Mutations in an antibody Fv modelled against a Bacillales acylphosphatase

Target acylphosphatase: MIHQHLVVHGKVQGVGFRAYTARQAANLNIRGWVRNHPEGTVEINAAGSAEAMEAFVRAVKKGPPGSRVDLVEITSLDVPLTDQTFTIRR

Starting Fv: VH: EVKLVESGGGLVKPGGSLKLSCAASGFKVYFTEMSWVRQTPEKRLEWVVSINPLGQTSYLDSVKGRFTVSRDNARNILYLQMTSLRSEDTAMYFCARLMPISSVDRTQGPVWGAGTSVTVSS VL: DVLMTQTPLSLPVSLGDQASISCRSSQTLLNAFGKNDLDWFLQKPGQSPKLLIYKASNRFSGVPDRFSGSGSGTDFTLKISRVEAEDLGVYYCFQDLKKPWTFGGGTKLEIK

Structure prediction before any mutation:
Amino acid sequence: MIHQHLVVHGKVQGVGFRAYTARQAANLNIRGWVRNHPEGTVEINAAGSAEAMEAFVRAVKKGPPGSRVDLVEITSLDVPLTDQTFTIRR
Amino acid sequence: EVKLVESGGGLVKPGGSLKLSCAASGFKVYFTEMSWVRQTPEKRLEWVVSINPLGQTSYLDSVKGRFTVSRDNARNILYLQMTSLRSEDTAMYFCARLMPISSVDRTQGPVWGAGTSVTVSS
Amino acid sequence: DVLMTQTPLSLPVSLGDQASISCRSSQTLLNAFGKNDLDWFLQKPGQSPKLLIYKASNRFSGVPDRFSGSGSGTDFTLKISRVEAEDLGVYYCFQDLKKPWTFGGGTKLEIK
Repeated sequence: MIHQHLVVHGKVQGVGFRAYTARQAANLNIRGWVRNHPEGTVEINAAGSAEAMEAFVRAVKKGPPGSRVDLVEITSLDVPLTDQTFTIRR
Repeated sequence: EVKLVESGGGLVKPGGSLKLSCAASGFKVYFTEMSWVRQTPEKRLEWVVSINPLGQTSYLDSVKGRFTVSRDNARNILYLQMTSLRSEDTAMYFCARLMPISSVDRTQGPVWGAGTSVTVSS
Repeated sequence: DVLMTQTPLSLPVSLGDQASISCRSSQTLLNAFGKNDLDWFLQKPGQSPKLLIYKASNRFSGVPDRFSGSGSGTDFTLKISRVEAEDLGVYYCFQDLKKPWTFGGGTKLEIK
């Protein structure tokens, strides 16, 4: 299981990014959460198999129609993610 | 421009304390994993501590219980509180973002400060 | 802990020579994505370390193509095809697969 923290920069709020992320996570059996950050970024905390996480990160870098993804900051985390589902947070 | 500037080094006696600061610009310290890395007088590089975006910390075993990493997210500053200093802690201390960051059309590399010197001597 | 053994410790060269630096890890550096978590840094005198190679073989942006990295698992090599004066300094391998993250002992590239 791979646990990663992502910060997504660009035109990424107000474009359906969180809903898009949740759909991708559901399709790939990714656990965790997504939220908008007050500074205009999208923050994601996600865990899954190595193959699923690679596909998930590719989908995040693409983003939904109407978005522009300029940069994704990714940190691999050593601790287990305890979330059982993928949720949208405020 | 991405930049890290360390401060707070100095000369202390064994058993003493110092608090190092690292001012970051061009990115937010809480968006990425931040580290302190030290270089001994023999030029050996040694990872000391990291703090990740979730606030979780990892320490080199020889500094656990003596060193504490923290950050002030509002001021964008990383700290290293050092206590019970020993002669083997003598080193140049670097603040670092060690992981490269990729975007769709460019890659940002790791960032190191210029370092701050800590000397622990009788 | 993952021990990083770097050889040679000192590498005297003439300008224009080839140079080769070895790094061996006590454990495999292959991550769950099948990539090697092995980087090479150069520290020039009076400077902080700078990235040359990441994931064993990828040249970082702006690094001349005379630098190449190779190897997998536990054995890694950095090669410089034609050493220039700006290449002098100390080379370090570095692993970030498993904490504590560890550096090799360094290889000083210097003019003989």

The site lies mostly on the target's strands. In the starting design, the heavy-chain loops cover target His5, Val7, His9, His37 and much of the stretch from Val69 to Val79. The light chain reaches target Ile2 and the helical residues Ala50 and Glu54, and light-chain Lys99 forms a salt bridge with target Asp78. Numbering is sequential along each chain. All structures and outcomes here are computed, not measured. Each trial mutates the baseline, the best design so far.

Trial 1 makes heavy-chain Asn52Asp and Leu54Val, replacing two CDR-H2 residues that rest against target Leu77. Predicted binding worsens sharply, and no reliable bound structure emerges. A charge beside a leucine and a shorter hydrophobic side chain could each weaken this patch, but the pair leaves their effects unresolved.

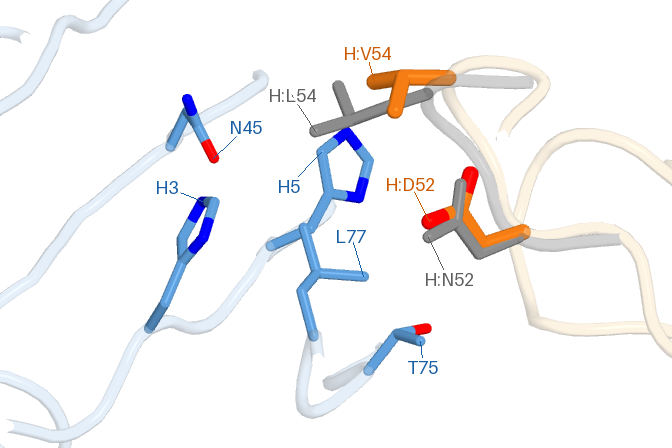
Heavy-chain Asn52Asp and Leu54Val are laid onto the earlier pose near target His5, Thr75 and Leu77, with old side chains gray, new ones orange and target residues blue. These views use one predicted model apiece and draw its polar contacts as dashes; some don't hold up in repeat predictions, and the text doesn't count them.

Trial 2 makes heavy-chain Pro53Lys and Ser102Asn. The proline sits against target His5 and Thr75, and the serine, in CDR-H3, shares a backbone hydrogen bond with target Val72. Predicted affinity turns out far lower, with the Fv's position uncertain. Exchanging a compact ring for a long, charged side chain may spoil the fit, though the asparagine could contribute.

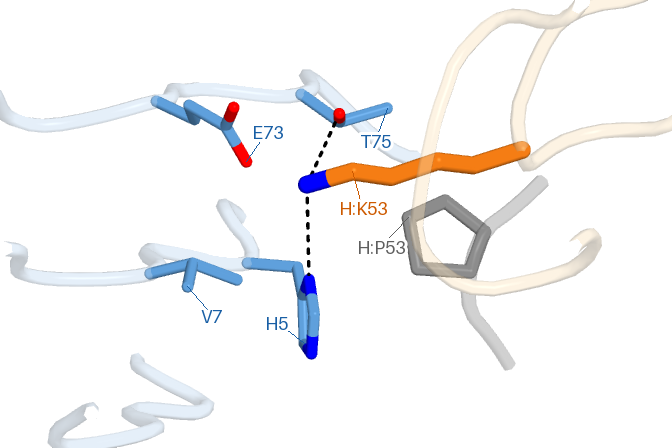
Heavy-chain Pro53Lys is shown with target His5, Val7, Glu73 and Thr75.

Trial 3 pairs heavy-chain Phe31Arg with light-chain Ala32Val. The CDR-H1 phenylalanine lies against target Val7, His9, His37, Thr41 and Glu73, while the CDR-L1 alanine touches target Ile2. Modelled affinity stands far below the baseline's, and the complex cannot be modelled with confidence. Arginine may fill the ring's place poorly, or branched valine may crowd Ile2.

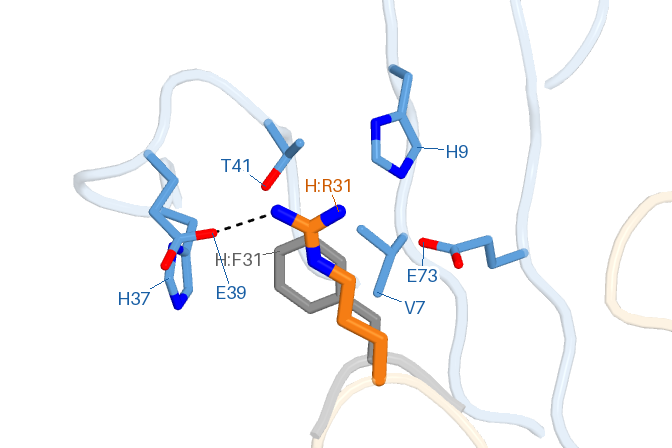
Heavy-chain Phe31Arg is shown with target Val7, His9, His37, Glu39, Thr41 and Glu73.

Trial 4 makes heavy-chain Pro53Leu, at the contact with target His5 and Thr75, and heavy-chain Ile101Pro, at a contact with target Leu71 and Glu73. For predicted binding, the pair is strongly detrimental, and no dependable pose results. Removing one proline and adding another changes the backbone constraints of two loops, so either could lose its shape.

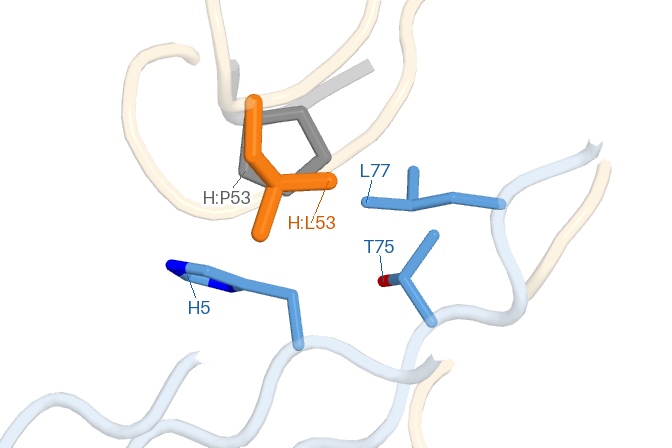
Heavy-chain Pro53Leu is shown with target His5, Thr75 and Leu77.

Trial 5 combines heavy-chain Ser103Tyr with light-chain Ala32Thr. The serine touches target Leu71 and the alanine target Ile2. Computed binding worsens greatly, leaving no trustworthy contacts to inspect. Both mutations enlarge a small residue already against the target, so crowding is plausible at either.

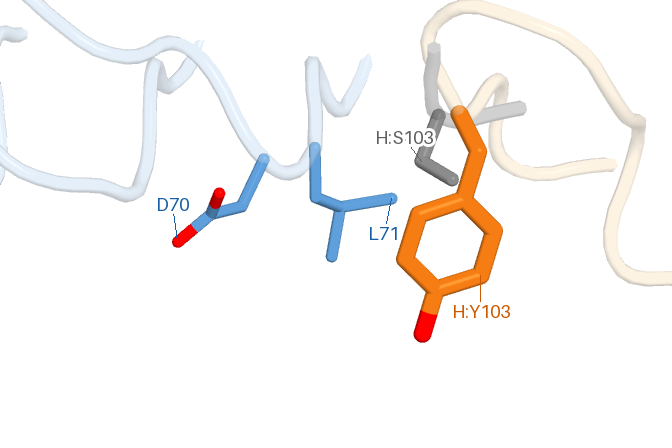
Heavy-chain Ser103Tyr is shown with target Asp70 and Leu71.

Trial 6 combines heavy-chain Pro53Leu with light-chain Phe33Leu. The proline meets target His5 and Thr75, and the phenylalanine spans target Ile2, Ala50 and Glu54. Predicted affinity comes out much lower, again without a credible pose. Leucine offers less flat surface than phenylalanine, but Pro53Leu also appears in trial 4 and could account for the loss alone.

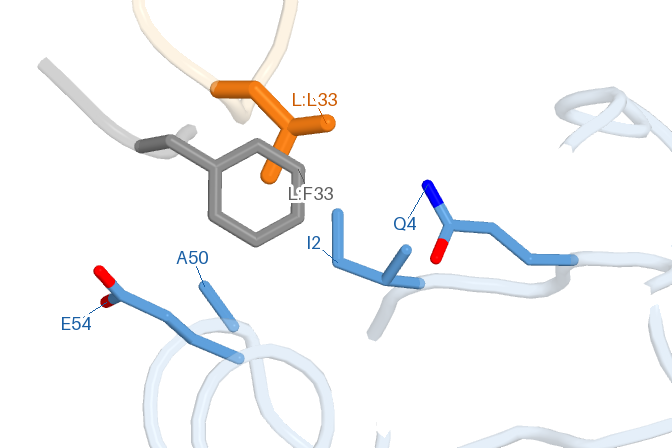
Light-chain Phe33Leu is shown with target Ile2, Gln4, Ala50 and Glu54.

Trial 7 makes heavy-chain Met99Gln and Pro100Val, at CDR-H3 positions with no consistent target contact. Predicted affinity stands above the baseline's, and both mutations are carried forward. Gln99 only grazes target Thr75, Val100 makes no lasting contact, and heavy-chain Phe31 loses touch with target His37. These contacts do not explain the gain, which may come from how the loop settles.

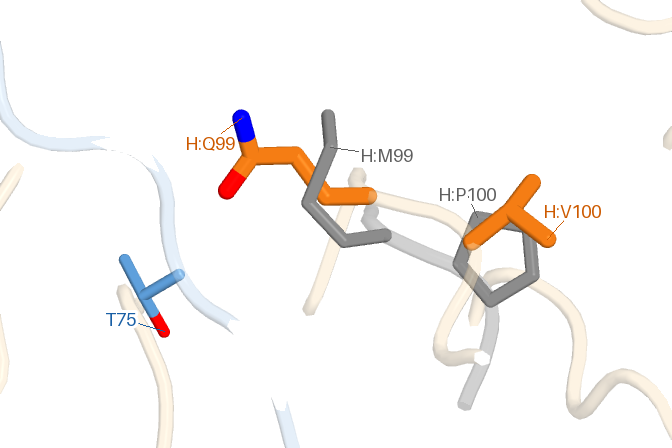
Heavy-chain Met99Gln and Pro100Val are shown with target Thr75.

Trial 8 makes heavy-chain Pro53His and Ile101Leu. The proline rests on target His5 and Thr75, and the isoleucine now touches only target Glu73. The pair is highly detrimental to modelled binding, and the Fv cannot be placed reliably. Since isoleucine to leucine is a mild exchange, suspicion falls more on the loss of proline, without proof.

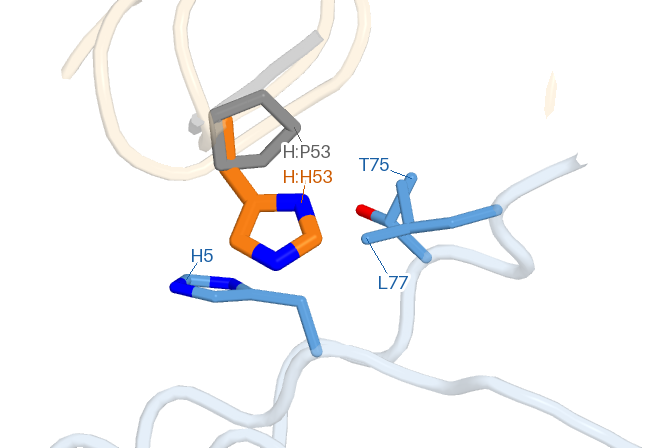
Heavy-chain Pro53His is laid onto the earlier pose near target His5, Thr75 and Leu77.

Trial 9 makes heavy-chain Pro53Tyr and Ile101Arg, at the same contacts with target His5, Thr75 and Glu73. Predicted binding worsens steeply, and the bound arrangement is uncertain. Arginine could in principle pair with the glutamate, but any such benefit fails to rescue a variant that also puts a large aromatic ring in the proline's place.

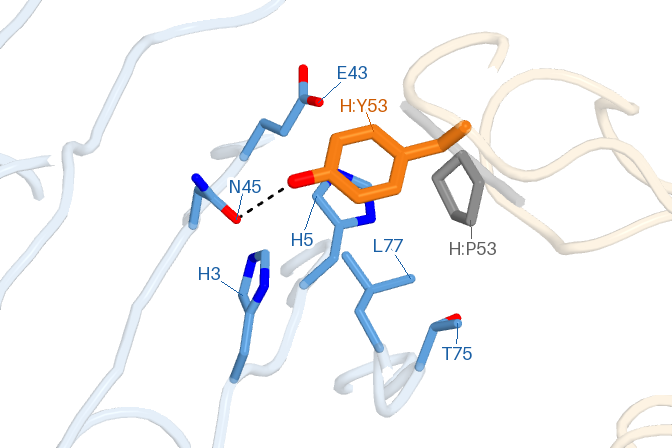
Heavy-chain Pro53Tyr is shown with target His3, His5, Glu43, Asn45, Thr75 and Leu77.

Trial 10 makes light-chain Phe33Ile alone, replacing the ring against target Ile2, Ala50 and Glu54. Computed affinity turns out far lower. The isoleucine keeps Ile2 and Ala50 but misses Glu54, and neighbouring light-chain Ala32 loses Ile2. A new contact between heavy-chain Leu54 and target Asn45 does not compensate. Here the loss belongs to one mutation, and it suggests that hydrophobicity is insufficient without the ring's breadth and reach.

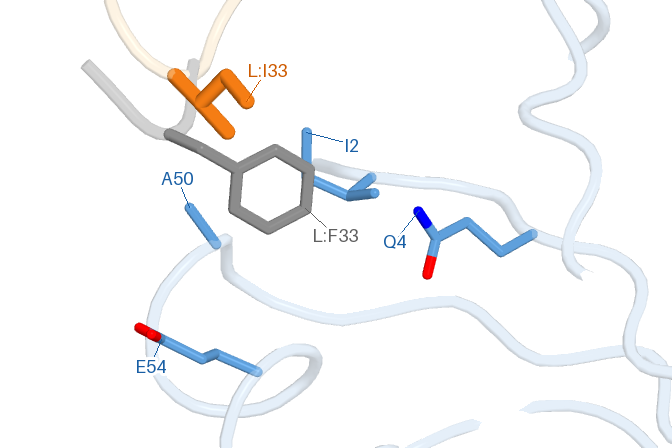
Light-chain Phe33Ile is shown with target Ile2, Gln4, Ala50 and Glu54.

Trial 11 makes light-chain Trp101Tyr, at a CDR-L3 position with no regular contact with the target. Modelled affinity rises above the baseline's, and the tyrosine is kept. It makes no steady contact either, so the effect is presumably indirect. This part of CDR-L3 commonly lies against the heavy chain, where a smaller ring might let the loops sit better.

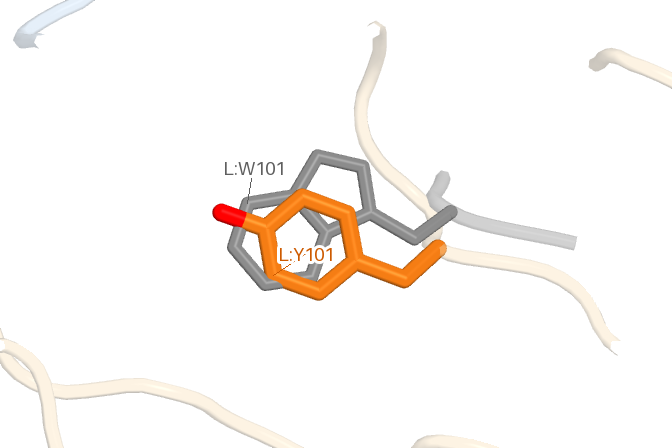
Light-chain Trp101Tyr is shown, with no target residue close enough to draw.

Trial 12 makes heavy-chain Gln56Gly and Thr107Asp. The CDR-H2 glutamine touches target Val79, while the CDR-H3 threonine has no persistent contact. For predicted binding, the pair is beneficial, and both join the baseline. Neither new residue holds a target contact, so the Val79 contact appears dispensable. Glycine might ease the CDR-H2 turn, but the interface offers no direct explanation.

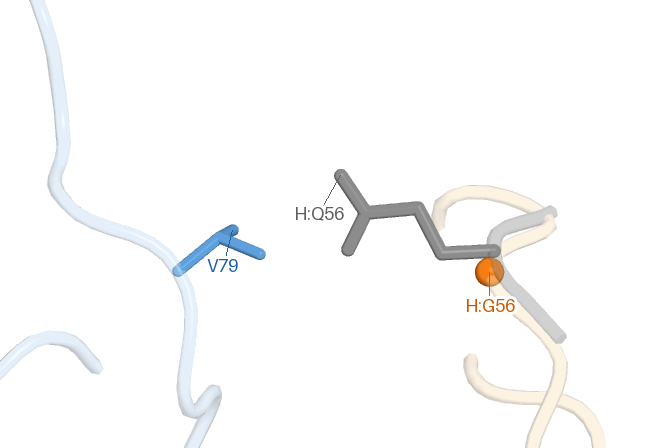
Heavy-chain Gln56Gly is shown with target Val79.

Trial 13 pairs heavy-chain Val104Tyr with light-chain Phe33Met. In this baseline the valine lies against target Asp70 and shares a backbone hydrogen bond with it, while the phenylalanine covers target Ile2, Ala50 and Glu54. Computed binding worsens markedly. Tyr104 contacts target Lys61 and Val69 in place of Asp70, Met33 retains only Ile2, and light-chain Ala32 again loses Ile2. The light-chain changes echo trial 10 and support a need for the ring, though the lost hydrogen bond may matter too.

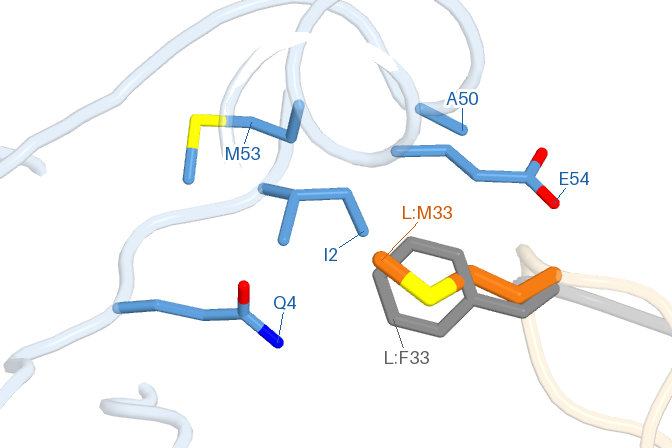
Light-chain Phe33Met is shown with target Ile2, Gln4, Ala50, Met53 and Glu54.

Trial 14 makes heavy-chain Ser102Asp and Ser103Arg. Ser102 now hydrogen-bonds to target Lys61 as well as to the Val72 backbone, and Ser103 to the backbone of target Asp70. Predicted affinity turns out about unchanged, and the baseline keeps its serines. Asp102 only brushes Lys61, and Arg103 lies against target Leu71. The new packing may offset the lost hydrogen bonds, and no salt bridge appears despite the nearby opposite charges.

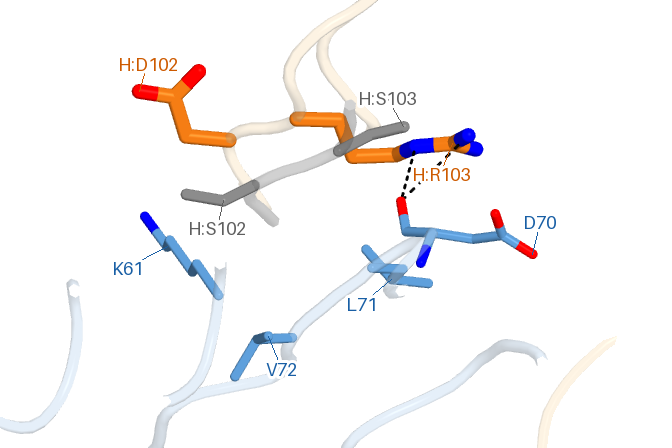
Heavy-chain Ser102Asp and Ser103Arg are shown with target Lys61, Asp70, Leu71 and Val72.

Trial 15 makes heavy-chain Tyr30Met and Pro53Met. The tyrosine touches target His37 and hydrogen-bonds to target Glu39, and the proline meets target His5 and Thr75. Modelled affinity falls far below the baseline's, with no convincing bound structure. Methionine cannot reproduce the tyrosine's hydrogen bond or the proline's backbone restraint, and either loss could be responsible.

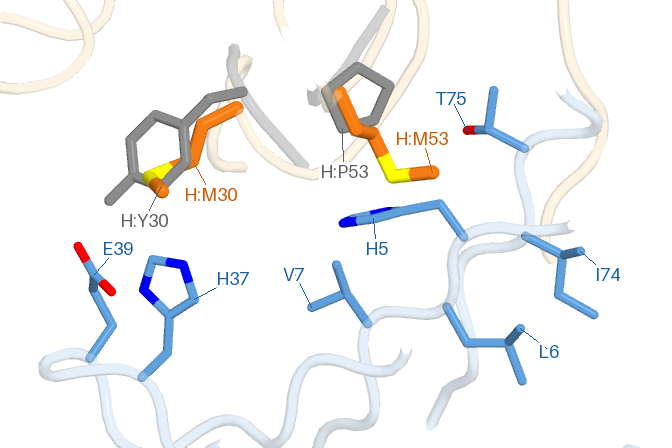
Heavy-chain Tyr30Met and Pro53Met are laid onto the earlier pose near target His5, Val7, His37, Glu39 and Thr75.

Trial 16 makes heavy-chain Phe31His and Gln108Leu. The phenylalanine now touches target Val7, His9 and Glu73, and the CDR-H3 glutamine touches target Leu71. The pair is beneficial for computed binding and is carried forward. His31 gives up His9 but stays against Val7 and Glu73, adding hydrogen bonds to target Glu39 and Glu73. Leu108 keeps the Leu71 contact. Elsewhere in the heavy chain, Val104 gains target Val69, Tyr30 loses His37 and Ile101 loses a contact it had regained with Leu71. A polar ring between two carboxylates and a leucine against a leucine both make chemical sense, and either may supply the gain.

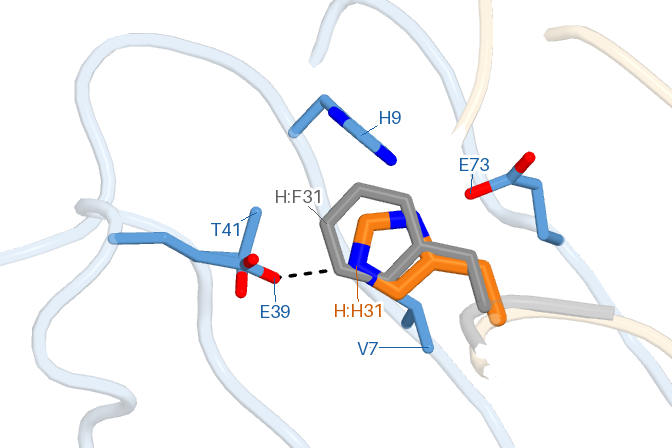
Heavy-chain Phe31His is shown with target Val7, His9, Glu39, Thr41 and Glu73.

Trial 17 pairs heavy-chain Thr32Trp with light-chain Ala32Pro. The threonine touches target Glu73 and the alanine target Ile2. Predicted binding worsens considerably. Both contacts survive, and Trp32 adds a hydrogen bond to Glu73. Heavy-chain His31 also gains a backbone hydrogen bond with target Thr75, and heavy-chain Val104 reaches target Lys61. The added contacts do not account for a loss, which may reflect strain from the bulky tryptophan or the rigid proline.

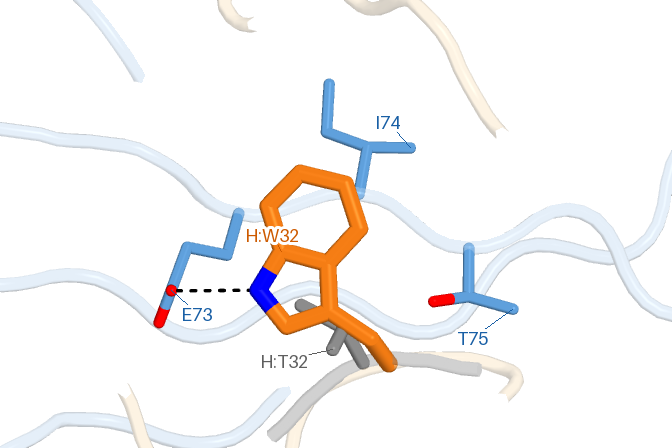
Heavy-chain Thr32Trp is shown with target Glu73, Ile74 and Thr75.

The best design is the one from trial 16, with a confidently modelled interface and predicted binding far better than at the start. It carries heavy-chain Phe31His, Gln56Gly, Met99Gln, Pro100Val, Thr107Asp and Gln108Leu, together with light-chain Trp101Tyr.

Final Fv: VH: EVKLVESGGGLVKPGGSLKLSCAASGFKVYHTEMSWVRQTPEKRLEWVVSINPLGGTSYLDSVKGRFTVSRDNARNILYLQMTSLRSEDTAMYFCARLQVISSVDRDLGPVWGAGTSVTVSS VL: DVLMTQTPLSLPVSLGDQASISCRSSQTLLNAFGKNDLDWFLQKPGQSPKLLIYKASNRFSGVPDRFSGSGSGTDFTLKISRVEAEDLGVYYCFQDLKKPYTFGGGTKLEIK

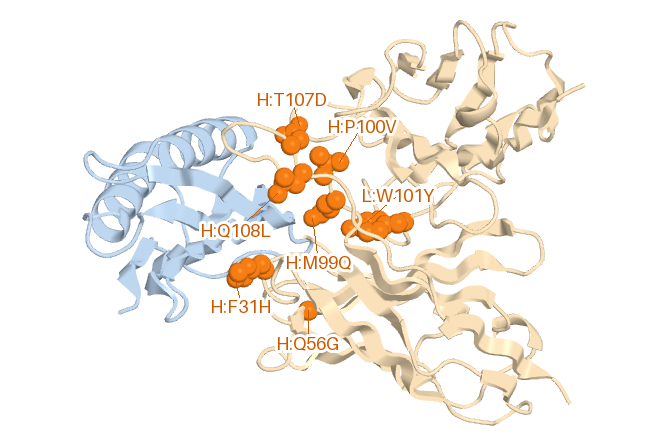
The final complex is shown with the target pale blue, the Fv pale orange and the side chains that differ from the start as orange spheres.

Against this target, the predictions favor a broad aromatic ring at light-chain position 33, spanning target Ile2, Ala50 and Glu54, with small light-chain Ala32 beside it. They also favor heavy-chain Pro53 against target His5 and Thr75. Every variant lacking this proline or this alanine fares much worse, although each carries a second mutation. Around target Glu39 and Glu73, the favored design uses rings that can donate hydrogen bonds, heavy-chain Tyr30 and His31.

Along target Val69 to Glu73, the predictions favor aliphatic side chains at heavy-chain positions 101, 104 and 108. The serines at heavy-chain 102 and 103 supply hydrogen bonds to target Lys61 and the Asp70 backbone, though an aspartate and arginine together do about as well. Heavy-chain Asn52 and Leu54 cover target Leu77, and light-chain Lys99 provides the positive charge for target Asp78, a pairing no trial tests.

The predictions argue against nonaromatic replacements for light-chain Phe33 and, less firmly, against adding bulk at heavy-chain 32, 53 or 104 or light-chain 32. They favor preserving the main contacts while exploring nearby loop positions, since several computed gains come from residues with little or no direct contact with the target.